The target was the DUF2922 domain-containing protein from Rummeliibacillus.

Target sequence: MSKVLQLQFQTTKGTEYSISIDAPKEGLSSKEVYDVMNTIIEKGVFEIKGERLAEIDSARYVERTVTELEA

Starting binder: DKFDFEALLKQGDEDGGEEKIRRVLLSRFNEELSKNDNDITISDAIEIFLKVMEKFLKLAEGAPPKFRKSVEKALNAIADVLESIQDILSS

Predicted starting complex, target first:
């Protein structure tokens, strides 16, 4: 079972964009995560179709489970 | 050929030349990002950036040393951001 930390942003025009951390550290605090999200916005290295990341929307862990069905 | 490397060569020695190189590199990186959905992993973003970096370093091999240094500085600045995200949040 794997867990991903999904960083969700809004762009300057309100488009939703997500950056996911595929092997997040254990014990991350909300402050640590939100500080990185603010840094991502401030550094401006992510720009999609001319839209910069402008606002933090949310940060959440996402897990996926697969269960095989019996014949 | 989504960027004009010859125009970058002309600007590499001027005030703001390094910033213009950075903007072209970001434009290429962000163009590749836009081929994905509006969701990407930091690992995939870094992989995309490394491919962009390799292309720019190869194009810069024959350029004057000052231009090559400006390209390297711009690449390192972007790489530092991406690596910092991974270093802080990823195990």
């Amino acid at each position: 079972m794997s867990k991903v930390l999904q960083l969700q942003f809004q762009t300057t025009k309100g488009t939703e964009y997500s950056i996911s951390i595929d092997a997040p550290k254990e014990g991350l605090s909300s402050k640590e995560v939100y500080d990185v999200m603010n840094t991502i916005i401030e550094k401006g290295v992510f720009e999609i179709k001319g839209e910069r990341l402008a606002e933090i929307d949310s940060a959440r862990y996402v897990e996926r489970t697969v269960t095989e069905l019996e014949a | 050929d989504k960027f004009d490397f010859e125009a970058l060569l002309k600007q590499g020695d001027e005030d703001g030349g390094e910033e213009k190189i950075r903007r072209v590199l970001l434009s290429r990186f962000n163009e590749e990002l836009s081929k994905n959905d509006n969701d990407i992993t930091i690992s995939d973003a870094i992989e995309i950036f490394l491919k962009v970096m390799e292309k720019f370093l190869k194009l810069a091999e024959g350029a004057p040393p000052k231009f090559r240094k400006s390209v390297e500085k711009a690449l390192n600045a972007i790489a530092d951001v991406l690596e910092s995200i991974q270093d802080i949040l990823s195990s």

All structures and outcomes were computed rather than measured, with each substitution's effect inferred from a predicted complex.

## D39E and I78H

Predicted binding after D39E and I78H remained comparable to that of the starting design, the current lead. In the binder's loop, Glu39 stayed against target Ser18 but lost the aspartate's hydrogen bond to Ser20. On helix 4, His78 leaned more fully on target Val45, perhaps compensating. Neither substitution was kept.

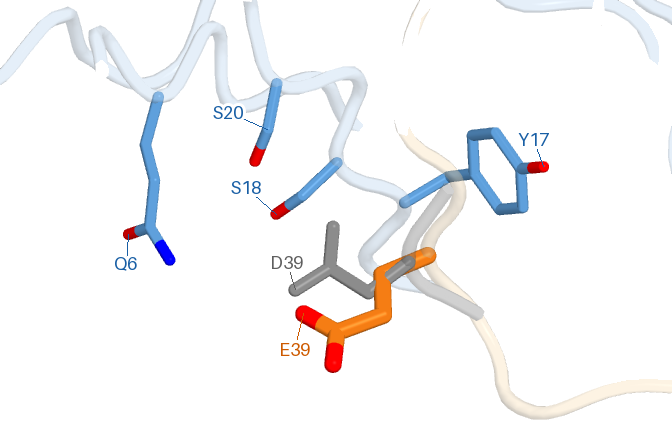
D39E near target Ser18 and Ser20, with the old side chain gray, the new one orange and target residues blue. Here and below, any dashes link polar atoms that lie close in one sampled model; only those that persist from model to model count as bonds in the text.

## F29L and L89T

The F29L/L89T form was predicted to perform worse than the current lead. Leu89, ending helix 4, had nestled among target Ile21, Leu28, Val33 and Val36 and made a backbone hydrogen bond with Lys25. The smaller, more polar threonine only skimmed the area, probably leaving this hydrophobic pocket unfilled. Binder position 29 grazed target Val45 before and after.

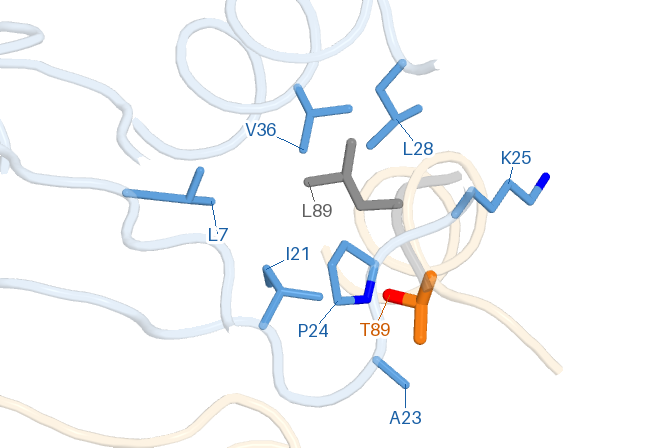
L89T with target Ile21, Leu28 and Val36.

## I42L and S90A

With I42L and S90A, the complex was expected to be about as stable as before. Leu42, on helix 3, preserved the backbone hydrogen bond with target Ser20 and the contact with Ile21. Ala90 lost serine's hydrogen bond to the target's Ala23 backbone, apparently at little cost. The lead stood.

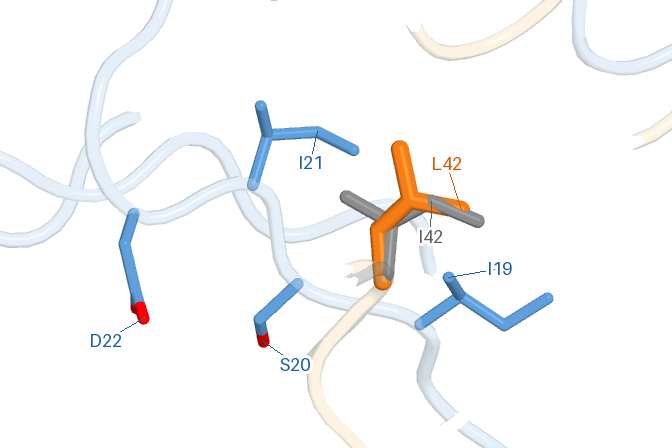
I42L beside target Ser20 and Ile21.

## R22Y and L82T

The predicted effect of R22Y and L82T was much weaker binding. Arg22, on helix 2, had hydrogen-bonded to the backbone of target Lys43, while Leu82, on helix 4, had rested against target Phe46. Neither replacement held a steady contact, so either loss could have been responsible.

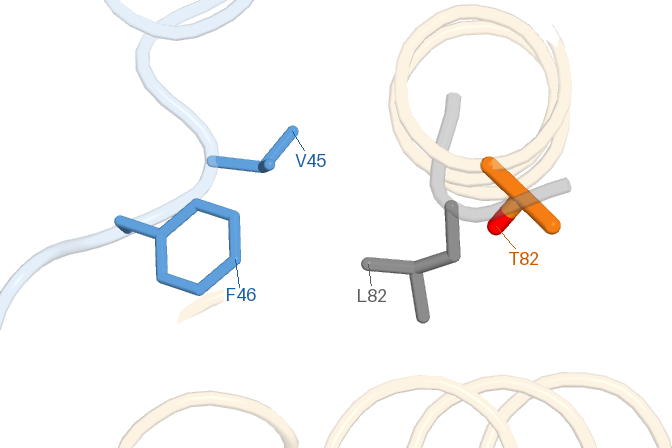
L82T near target Val45 and Phe46.

## D39Q and L89Y

The D39Q/L89Y variant's predicted affinity was lower than the current lead's. Tyr89 touched target Ile21 and Ala23 but gave up Leu28, Val33, Val36 and the Lys25 backbone bond, suggesting a poor fit for its hydroxyl-bearing ring. Gln39 also lost the hydrogen bond to target Ser20.

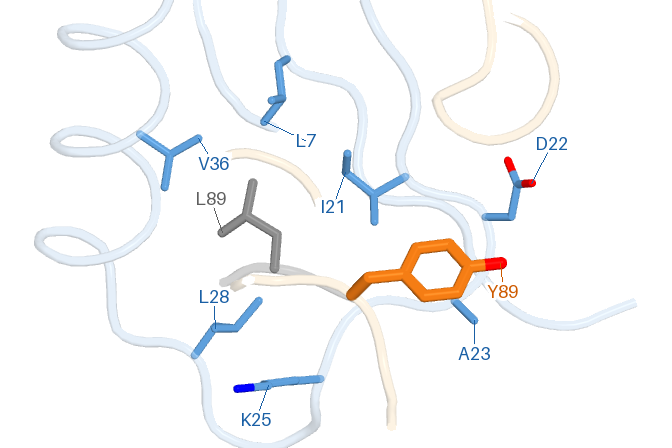
L89Y with target Ile21, Ala23, Leu28 and Val36.

## D87S and S90A

In the prediction, D87S with S90A looked neither better nor worse than the current lead, which stayed. Binder residue 87 bonded to target Lys25 through its own backbone, so serine could serve too. Ala90 again shed the bond to target Ala23, and binder Ser43 its bond to target Asp22, suggesting both were dispensable.

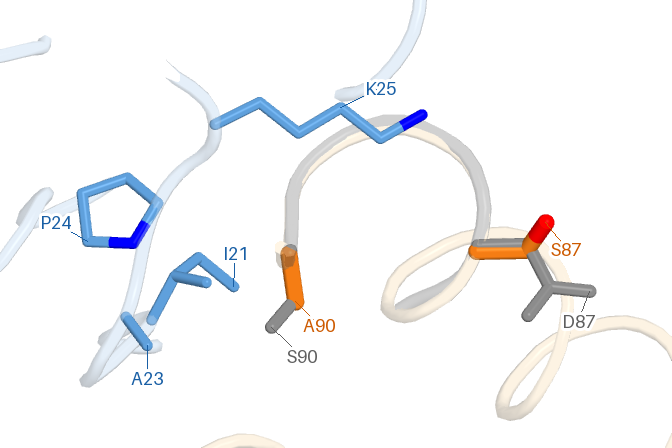
S90A and D87S near target Ala23, Pro24 and Lys25.

## F29E and L33N

Modelled binding after F29E and L33N deteriorated sharply. On helix 2, Leu33 had covered target Phe46 and Ile48, and Phe29 had brushed Val45. Neither polar replacement stayed in contact, and binder Ala45 also left target Phe46. This greasy patch probably needed nonpolar cover.

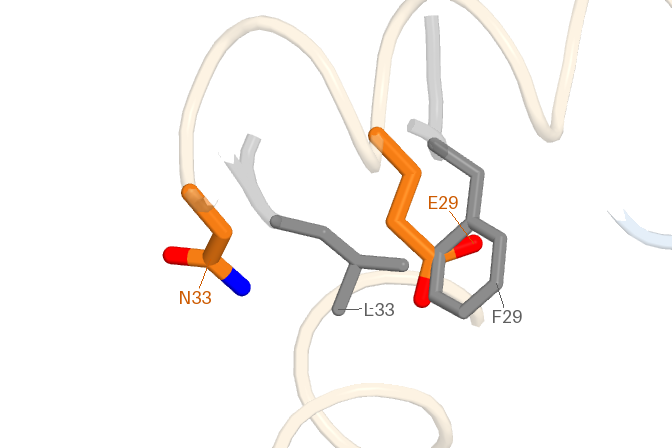
L33N and F29E, with the old binder laid onto the new pose and no target residue close enough to draw.

## N38H and I40V

The N38H/I40V form was predicted to outperform the current lead, and replaced it. His38 traded asparagine's contacts with target Glu16, Tyr17 and Ser18 for one with Ile48. Val40 released target Tyr17 and Ser18 but kept its backbone bond with Ser20.

Meanwhile, binder Phe29 and Asn30 settled against target Phe46, and Asn30 gained a bond to the Val45 backbone. Loosening the loop may have let helix 2 sit better, though neither substitution could be credited alone.

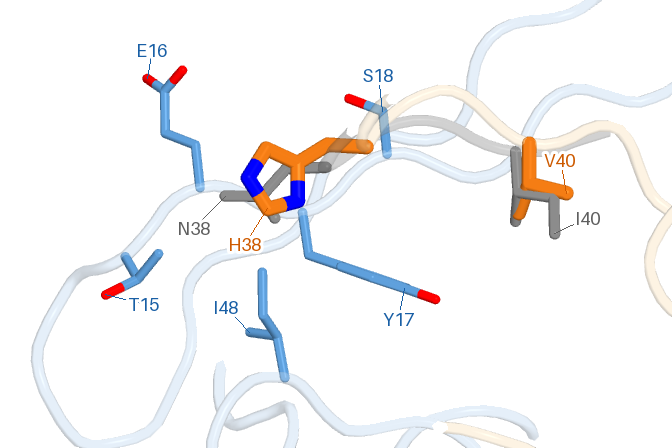
I40V and N38H with target Tyr17, Ser18 and Ile48.

## L26M and I42L

On acquiring L26M and I42L, the new lead was expected to form a less stable complex. Met26, on helix 2, still met target Val45, and Leu42 retained Ser20 and Ile21, so the direct contacts explained little. Elsewhere, binder Phe29 came off target Phe46. The earlier tolerance of I42L cast suspicion on methionine, although the background had changed.

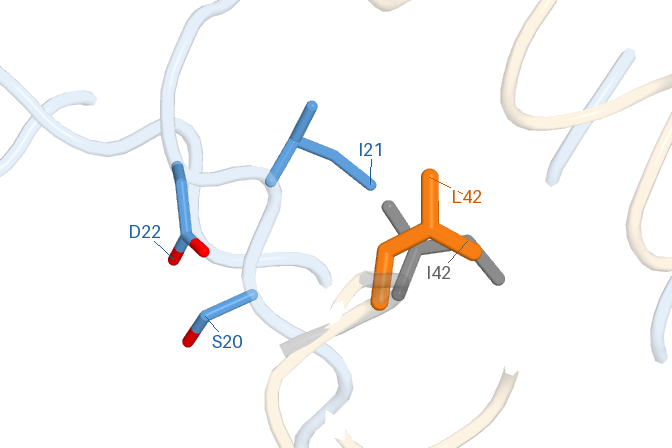
I42L with target Ser20, Ile21 and Asp22.

## V81K and L89F

Together, V81K and L89F were predicted to make binding far weaker. Phe89 kept leucine's contacts and reached target Leu5 and Leu7 too, possibly crowding the pocket. Lys81, on helix 4, still lay against target Lys43 and Val45 and added a bond to the Lys43 backbone, but brought positive charges together. Binder Arg22 lost its own bond there.

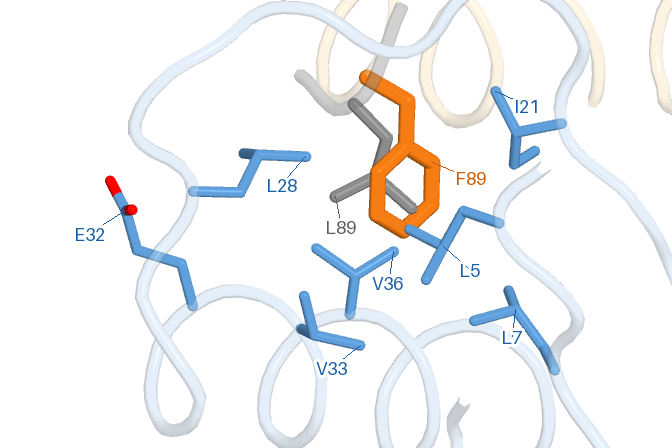
L89F among target Leu5, Leu7, Ile21, Leu28, Val33 and Val36.

## F29M and D39E

Computed affinity for the F29M/D39E variant fell below the current lead's. Met29 merely brushed target Val45, whereas phenylalanine had engaged Phe46. Glu39 exchanged the hydrogen bond that Asp39 now made to target Gln6 for contact with Ser18. Losing the aromatic pairing was a plausible cause, but D39E, though tolerated earlier, could also have contributed.

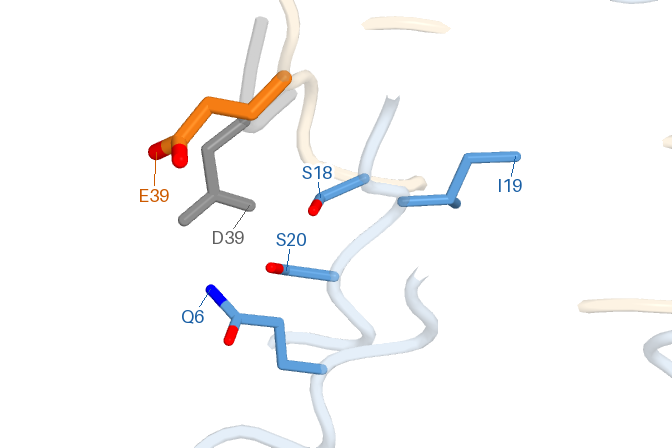
D39E near target Gln6 and Ser18.

## K73R and V81D

The K73R/V81D variant looked like a better binder in the prediction and became the current lead. Asp81 retained valine's contacts with target Lys43 and Val45 and added a salt bridge to Lys43, while binder Leu82 gained contact with Val45. Position 73, also on helix 4, made no steady contact either way. Charge complementarity was the likeliest explanation and fitted the poor showing of Lys81, although neither change at 81 was tested alone.

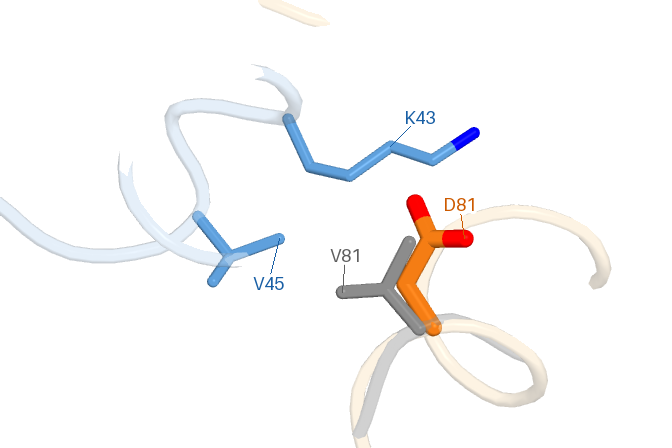
V81D beside target Lys43 and Val45.

## G16A and I88L

Predicted binding after G16A and I88L remained comparable, and neither was carried forward. The binder's loop position 16 had no steady partner as either residue. Leu88, on helix 4, lost a backbone bond to target Lys25 but kept the hydrophobic contact with Val36, which apparently sufficed.

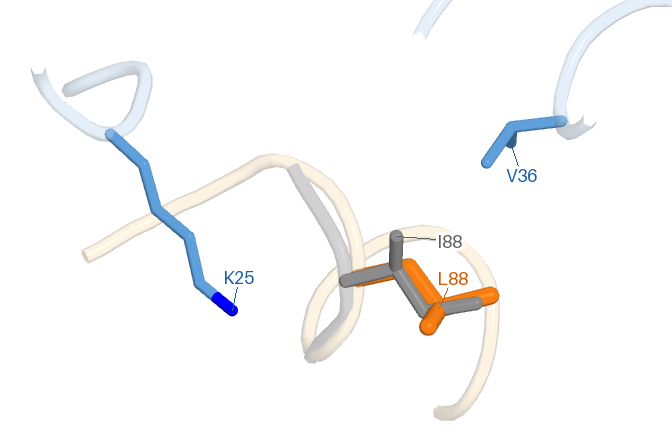
I88L near target Lys25 and Val36.

## L26V and L89Q

The L26V/L89Q form performed worse than the current lead in the modelling. Val26 maintained contact with target Val45. Gln89 still touched target Ile21 but left Leu28, Val33 and Val36, hydrogen-bonding to Asp22 instead. Those polar bonds seemed a poor exchange for a buried leucine.

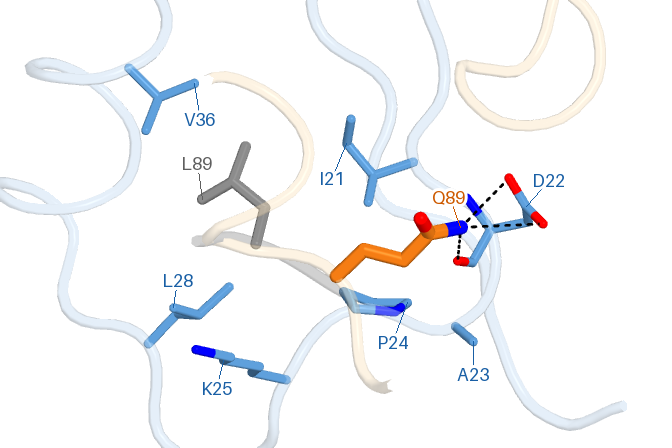
L89Q with target Ile21, Asp22, Leu28 and Val36.

## N30K and V40I

With N30K and V40I, the complex was expected to be much less stable. Lys30 gained a salt bridge to target Glu47 and a bond to the Gly44 backbone, but lost asparagine's bonds to the Val45 and Glu47 backbones and its contact with Phe46. Binder Arg22 and Phe29 also let go of target Lys43 and Phe46, respectively. Restoring Ile40 recovered target Tyr17 and Ser18, yet may have undone part of the earlier gain.

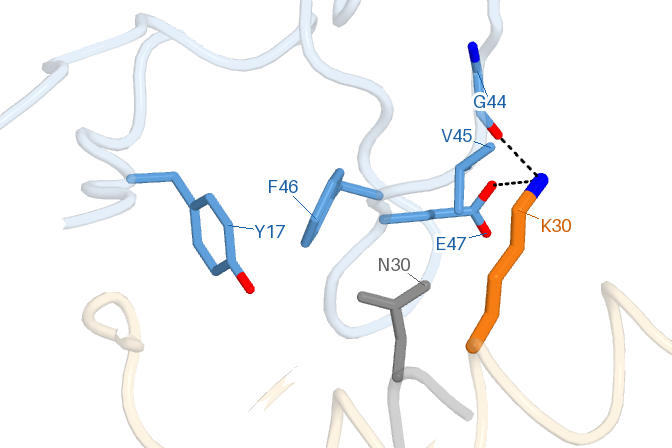
N30K with target Gly44, Val45, Phe46 and Glu47.

## I88L and L89Q

The computed effect of I88L and L89Q was weaker binding. Gln89 again abandoned most of the pocket for target Asp22, while Leu88 extended its contacts from target Val36 to Ile21 and Leu28. Since I88L had been tolerated before, glutamine was the probable cause, and its neighbor seemed unable to stand in for Leu89.

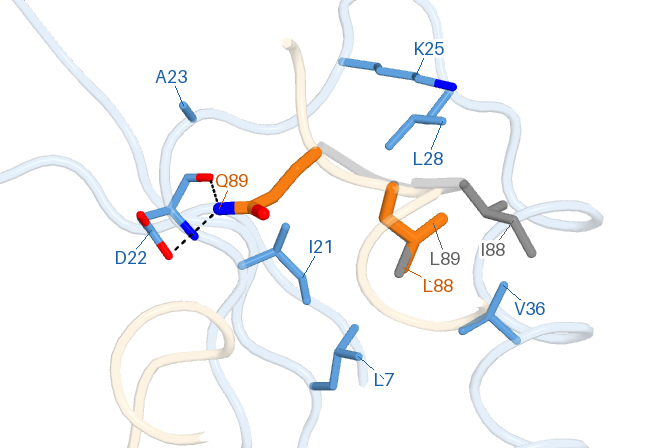
L89Q and I88L with target Ile21, Asp22, Leu28 and Val36.

## What the predictions favored

The best design carried N38H, I40V, K73R and V81D. It was predicted, with a confident interface, to bind better than the starting design.

Final binder: DKFDFEALLKQGDEDGGEEKIRRVLLSRFNEELSKNDHDVTISDAIEIFLKVMEKFLKLAEGAPPKFRKSVERALNAIADDLESIQDILSS

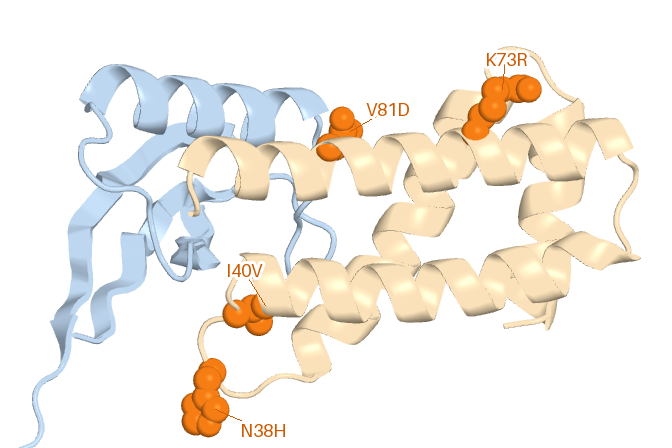
The final complex, with the target pale blue, the binder pale orange and side chains that differ from the start as orange spheres.

The predictions favored nonpolar cover for two target surfaces. The pocket of Ile21, Leu28, Val33 and Val36 suited binder Leu89, with Ile85 and Ile88 alongside; every variant with a smaller, polar or aromatic residue at 89 fared worse. Target Val45 and Phe46 suited binder Leu26, Phe29, Leu33 and Leu82, and variants with polar replacements there did especially badly.

Around these surfaces, the preferred designs had Asp81 facing target Lys43, with Arg22 and Asn30 bonding to the backbone of the target's Lys43–Glu47 stretch. Lysine at binder 30 or 81 appeared best avoided. Binder residues 40 and 42 held target Ser20 through backbone bonds, with valine at 40 favored alongside His38, while positions 87 and 90 tolerated small side chains. Because substitutions came in pairs, these preferences remained inferences, but added contacts alone did not ensure better predicted binding.